The target is a DinB-like domain-containing protein from Entotheonella.

Target sequence: MVQPEAFLVMVNNALDGMLRILEELGDDRVNQRPDLPEANSPYIIMAHCVGLTHYWIGRVCAGRPYARDRDGEFRAHGSLAEMQQAVRDLQGHLAEDIKQVKIDQPAAGELDGRHQDLHHLKQGDFLMRCFKELAQHHGHMDITRDILQRG

Starting minibinder sequence: MDAVYNFFRDMGFTEREARKLVELLRGDPETLEAVARLVEAYERGEASFKEAARAVAEELAEMQRRG

This is the structural model for those sequences.
Amino acid sequence: MVQPEAFLVMVNNALDGMLRILEELGDDRVNQRPDLPEANSPYIIMAHCVGLTHYWIGRVCAGRPYARDRDGEFRAHGSLAEMQQAVRDLQGHLAEDIKQVKIDQPAAGELDGRHQDLHHLKQGDFLMRCFKELAQHHGHMDITRDILQRG
Amino acid sequence: MDAVYNFFRDMGFTEREARKLVELLRGDPETLEAVARLVEAYERGEASFKEAARAVAEELAEMQRRG
């Protein structure tokens, strides 16, 4: 059984990897959208990952109050420095959140209405879901970087 | 999966981008199934390339909103 602290290492590695993509792109490109229908900028992808991690680990698993503006994540824009700070702030919270996680217990905080069918799952299941979503979005950002860099 | 890869290339993705997209879809069976159905419909002549490409792009956009 994976310990919550070991899981946090994997989550932080994914967040750090996505930040490195933003750093490679720089302020010039982090808010650019690729020329595809409804495509998100790397900045939006990162903002969404910050929000979903606060939600799954902070609120749902650790019981930390967090009012998520999910729609706002998909309108996000800003500087690389602002997002670096947002990720550092998240990671500071996660270090305390993970101490409260009890993998065999139900959700400690409220699920969004769109997730009510998951109410029977355990905190360990939500940690796994969070990491799966981060890994997928890391892949999205990696592809987005390639598209933006070809011209 | 070859058909999906080839369709991404026809949409204008580079070899590198198309390979990464296919790998990403392997981790998302729901999206992979939807994209495969759209590509098959195009191959059977049931949709134009333009119609299929738009629908595939919409599936990719929806995948980005997960979580």

All structures and binding effects described here are computational predictions, and none was measured by experiment.

## Trial 1: G67S

G67S is predicted to bind far worse than the starting design, which remains the current lead. G67 ends the binder chain, and its backbone hydrogen-bonds to the target's R68 and R114. Serine loses those bonds and lies against the target's E133 and H137 instead.

The change reaches back along the binder: R66 loses its backbone bond to the target's H48, M63 leaves H140, and Q64 trades its bond to the N40 backbone for packing on N40 and H137. Glycine probably lets the tail settle in a way that even a small side chain disturbs.

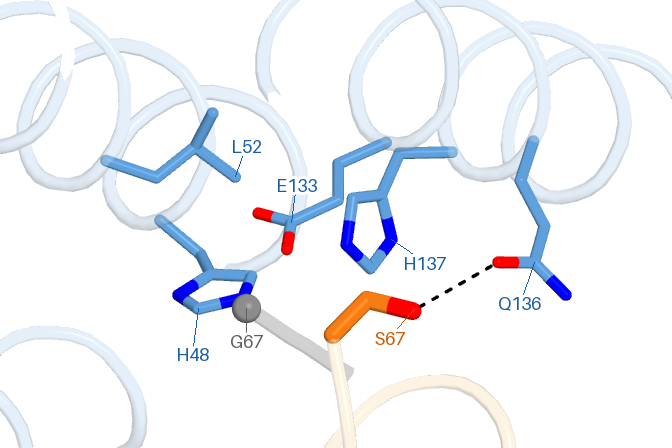
G67S near the target's H48, E133 and H137, with the old side chain in gray, the new one in orange and target residues in blue. In every panel, a dashed line is a polar contact in that particular model; some don't hold up in repeat predictions, and the text doesn't count them.

## Trial 2: E17Q

With E17Q, the modelled interface deteriorates sharply. E17, on the binder's helix 2, rests against the target's I147 and R150 and forms a salt bridge with R150. Glutamine has almost the same shape but no charge, and the variant finds no reliable binding position. The likely reason is the loss of that ion pair.

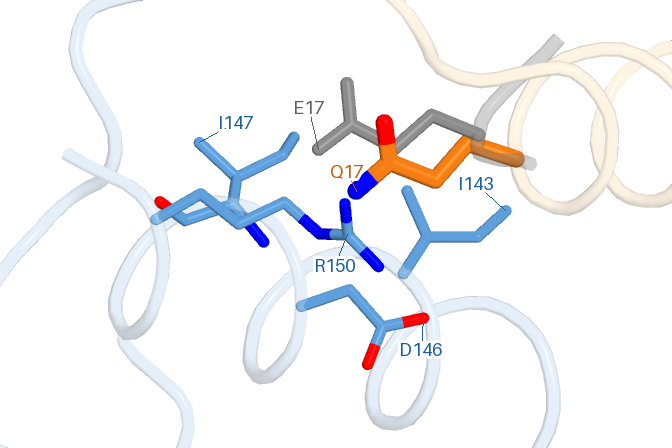
E17Q beside the target's D146, I147 and R150.

## Trial 3: E17M

E17M is far inferior to the current lead by the score. Methionine could in principle cover the target's I147 as the glutamate's carbon chain does, but it offers no charge to R150. Again the binder cannot be placed with confidence, which suggests that a greasier side chain is no replacement for the acid.

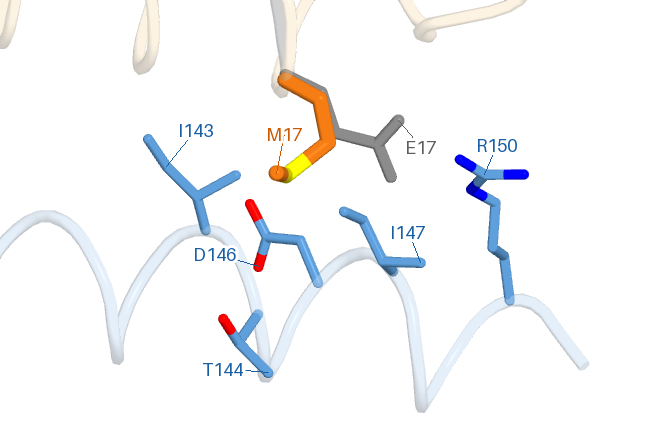
E17M, laid onto the earlier design's pose, near the target's I143, I147 and R150.

## Trial 4: E17G + G27Q + R66L

The combination E17G + G27Q + R66L is predicted to bind much worse. In the current lead, binder G27 only grazes the target's K132, while the backbone of binder R66 hydrogen-bonds to H48 and H137. The variant has no dependable pose in which to follow these contacts. Removing the E17 side chain could be enough, given the single substitutions there, but the three effects cannot be separated.

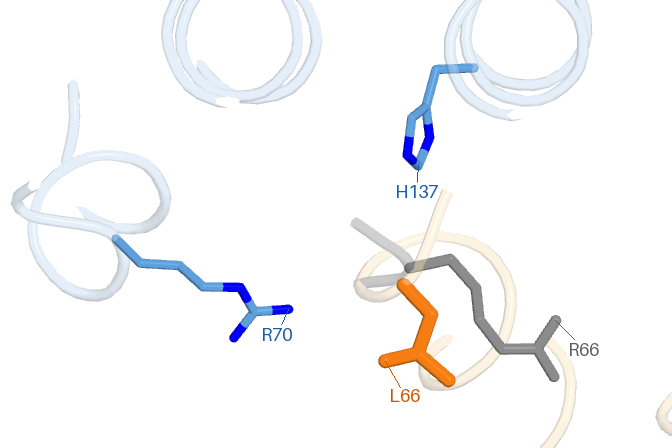
R66L, laid onto the earlier design's pose, with the target's R70 and H137.

## Trial 5: A61L + Q64H + R65H

A61L + Q64H + R65H makes the modelled interface deteriorate severely. All three sit on the binder's helix 4. A61 touches the target's E38, and Q64 hydrogen-bonds to both the side chain and backbone of N40 while resting on H140. R65 lies against F74 and bonds through its backbone to R70.

No convincing arrangement emerges for the variant. A histidine ring may be unable to reproduce the glutamine's bonds, or leucine may crowd E38, but neither idea is tested alone.

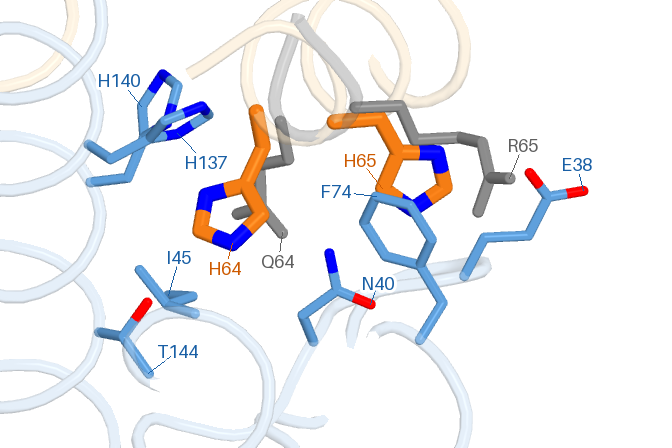
Q64H + R65H, laid onto the earlier design's pose, among the target's N40, I45, F74 and H140.

## Trial 6: R65I + R66Q + G67Y

By the score, R65I + R66Q + G67Y is greatly inferior. Binder I65 keeps the backbone bond to the target's R70 and the packing on F74, without arginine's unfavorable charge next to R70. Q66, however, loses the backbone bonds to H48 and H137 and only brushes R70 and R114.

Binder Y67 gives up the target's R68 and R114 for backbone bonds to H48 and R70, a hydrogen bond to K132, and packing on E133, Q136 and H137. The binder also shifts on the target. The tyrosine's new contacts may come at the cost of the original seating, although no single substitution can be blamed.

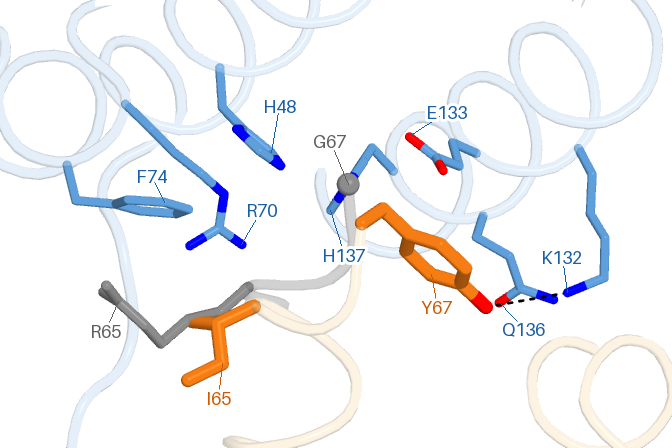
G67Y + R65I with the target's H48, R70, F74, K132, E133 and H137.

## Trial 7: E17D

Predicted binding is far worse for E17D. Aspartate keeps the negative charge but is one methylene shorter, and the variant has no well-defined position on the target. Taken with glutamine and methionine, this suggests that the salt bridge to the target's R150 needs both the charge and the reach of glutamate.

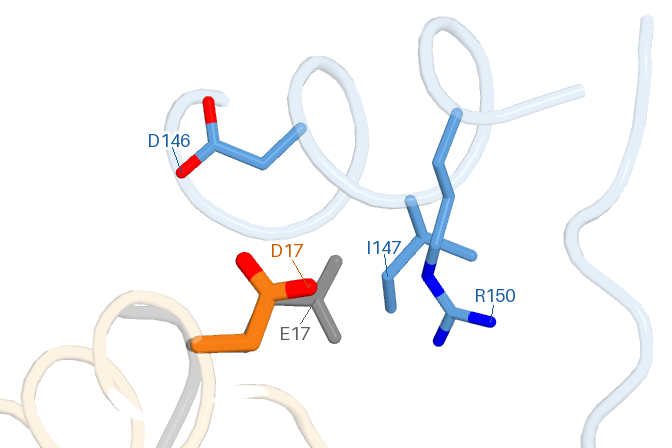
E17D, laid onto the earlier design's pose, next to the target's D146, I147 and R150.

## Trial 8: D10E + E23R + E58R

D10E + E23R + E58R is predicted to bind better and becomes the current lead, so all three substitutions are carried forward. Binder positions 10 on helix 1 and 23 on helix 2 make no consistent contact with the target before or after. On helix 4, position 58 goes from no steady contact to lightly touching the target's E38. Binder E17 stops packing on R150 but keeps the salt bridge.

These contacts do not explain the gain. Replacing two acids with arginines might suit the target's acidic patches or help the binder's own fold, but no substitution is isolated.

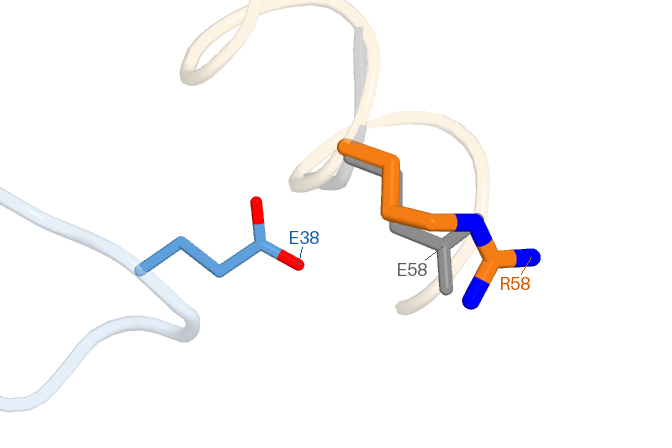
E58R and the target's E38.

## Trial 9: F13P

The modelled interface deteriorates greatly with F13P. F13, in the loop before the binder's helix 2, spans the target's L36 and I147. Proline reaches only L36, and new packing of binder T14 and E17 on the target's R150 does not compensate. The large aromatic ring seems to be needed to join the two hydrophobic residues, and proline may also constrain the loop.

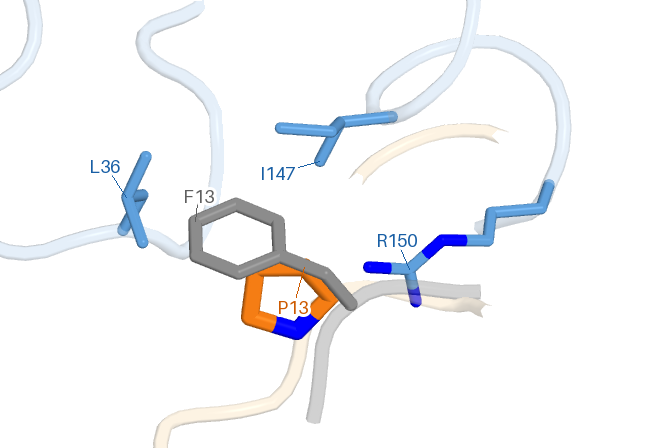
F13P with the target's L36, I147 and R150.

## Trial 10: R16E + L24A + Q64S

R16E + L24A + Q64S is far inferior by the score. In the current lead, binder R16 forms a salt bridge with the target's D146, despite lying near the positive R145. Binder L24 covers Q136, G139 and H140, and Q64 bonds to N40.

The variant yields no trustworthy pose. Glutamate would be expected to repel D146, alanine to leave a gap, and serine to fall short of N40. Any or all of these could contribute.

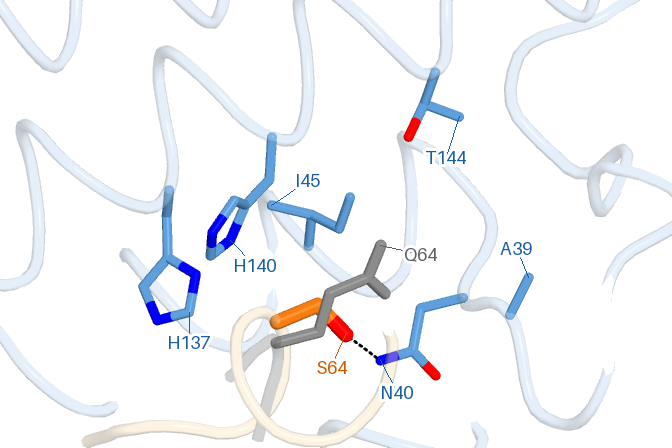
Q64S among the target's N40, I45, H137 and H140.

## Trial 11: L24Q

For L24Q, predicted binding is much worse. Glutamine on the binder's helix 2 still lies against the target's G139 and H140 and adds a hydrogen bond to H140, but it loses Q136. Binder E17 also regains its packing on R150. Having no side chain, G139 leaves a shallow hollow on the target helix, which a nonpolar leucine probably fills better than an amide does.

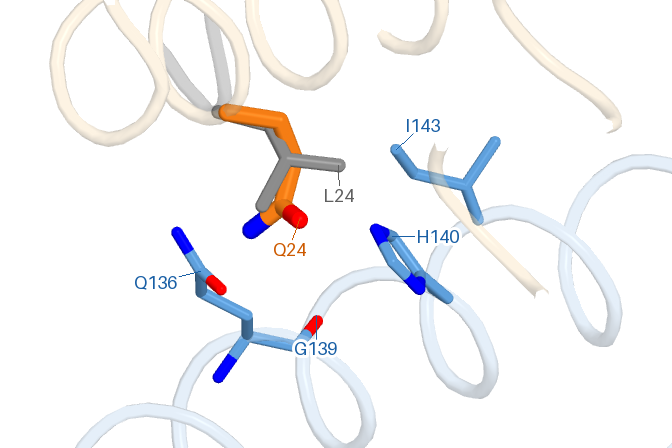
L24Q against the target's Q136, G139 and H140.

## Trial 12: K20R

K20R causes a large deterioration in the modelled interface. K20, on the binder's helix 2, rests on the target's D142 and I143 and forms salt bridges with both D142 and D146. Arginine keeps I143 and D146 but loses D142 entirely, while staying close to the like-charged R145. Lysine's compact ammonium group appears to fit between the two acids better than the broad guanidinium.

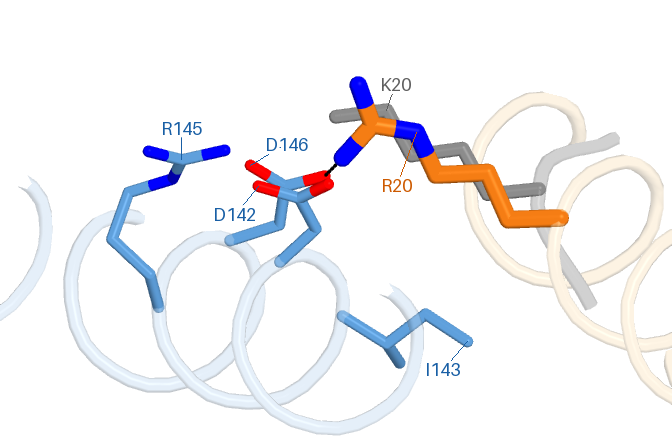
K20R with the target's D142, I143, R145 and D146.

## Trial 13: L24W

The score places L24W as far inferior to the current lead. Tryptophan packs on the target's Q136, H140 and I143 and hydrogen-bonds to the Q136 backbone, and binder E17 again packs on R150. The contact with G139 is lost, however, perhaps because the indole is too large to settle there. With glutamine also faring badly, the site seems to need both leucine's size and its nonpolar character.

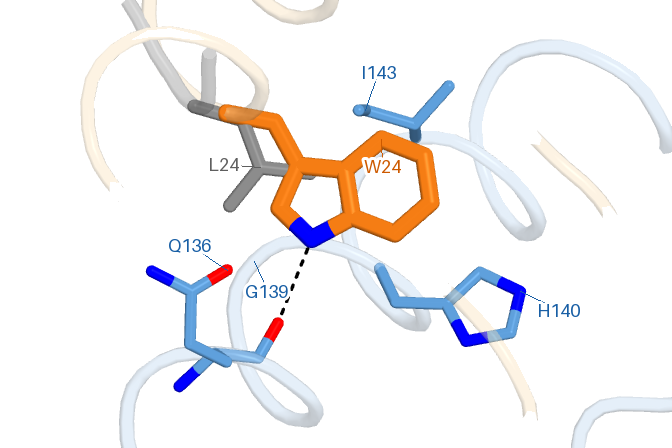
L24W beside the target's Q136, G139, H140 and I143.

## Trial 14: E17D

Made this time on the lead carrying D10E + E23R + E58R, E17D is again predicted to bind far worse. Here the contacts can be compared. Glutamate packs on the target's D146 and I147 and pairs with R150, whereas aspartate loses all of this and sits near the like-charged D146. Binder K20 also stops packing on D142. The shorter side chain apparently exchanges an attraction for a repulsion, supporting the need for glutamate's length.

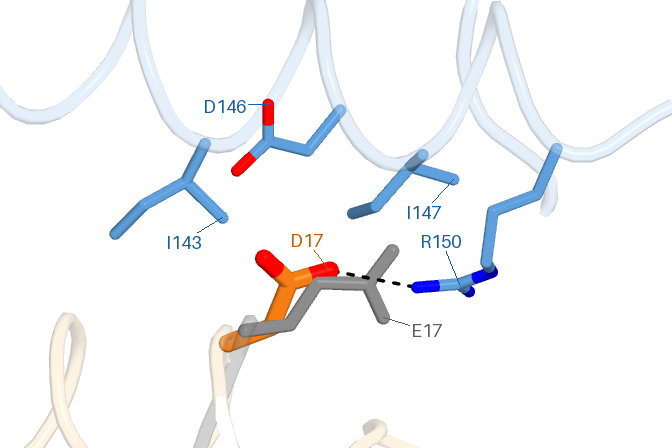
E17D near the target's D146, I147 and R150.

## Trial 15: M63F

The modelled interface improves with M63F, which is carried forward in the current lead. M63, near the end of the binder's helix 4, touches the target's H140. Phenylalanine keeps that contact and extends to Q136, while neighboring binder Q64 gains packing on the target's I45. The flat, rigid ring probably covers this surface more fully than methionine, adding to the patch that L24 already occupies.

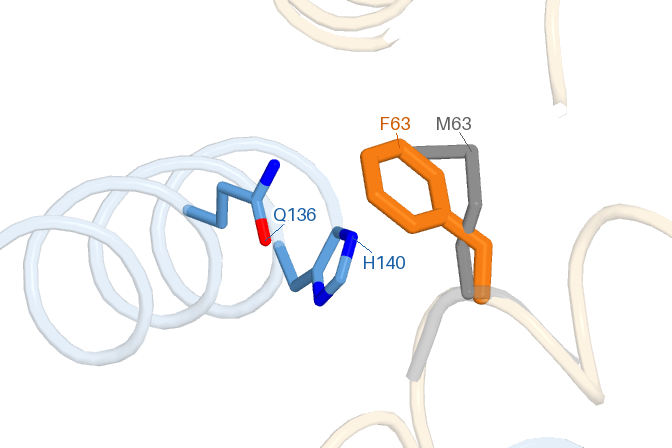
M63F with the target's Q136 and H140.

## Trial 16: A57V + F63N + G67Q

A57V + F63N + G67Q is predicted to bind much worse. In the current lead, A57 on the binder's helix 4 meets the target's P37, F63 covers Q136 and H140, and G67 bonds to R68 and R114. The variant cannot be positioned reliably. Losing the aromatic ring and adding a side chain at 67 are both plausible causes in light of earlier trials, while valine's own effect is unknown.

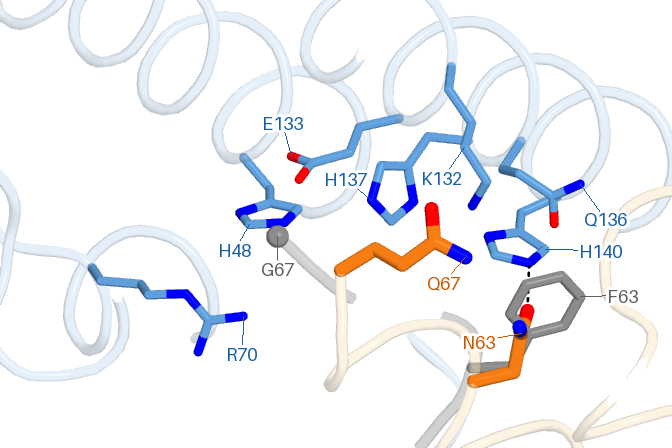
G67Q + F63N near the target's H48, R70, Q136, H137 and H140.

## The overall best design

The best design carries D10E + E23R + E58R + M63F. It is far superior to the start by the score, and its interface is predicted with confidence. That model also shows binder D28 hydrogen-bonding to the target's Q136, and binder E62 close to the like-charged E38.

Final sequence: MDAVYNFFREMGFTEREARKLVRLLRGDPETLEAVARLVEAYERGEASFKEAARAVARELAEFQRRG

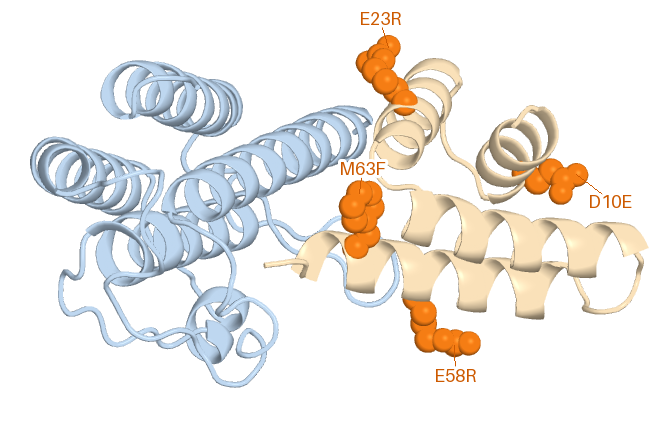
The whole final complex, with the target in pale blue, the binder in pale orange and the side chains that differ from the start as orange spheres.

## What this target wants from a binder

Along the binder's helix 2, the predictions favor closely matched charges: glutamate at 17 to reach the target's R150, and lysine at 20 to engage both D142 and D146. Binder R16 also pairs with D146, though it was never changed alone.

For nonpolar packing, they favor phenylalanine at binder position 13 across the target's L36 and I147, leucine at 24 over G139, and phenylalanine at 63 on Q136 and H140. Binder L21, on the target's I143, is untested.

At the binder's C terminus, the preferred arrangement keeps Q64 bonded to the target's N40, the backbone of residues 65 to 67 bonded to R70, H48, H137, R68 and R114, and glycine at the end. Only the glycine is supported by a single substitution. E10, R23 and R58 are favored as a group, for reasons the contacts leave unclear.

The predictions argue against neutralizing or shortening E17, replacing K20 with arginine, putting proline at 13, making position 24 polar or bulky, and adding a side chain at 67. Even a new hydrogen bond is a poor trade in these models when it displaces packing that already fits.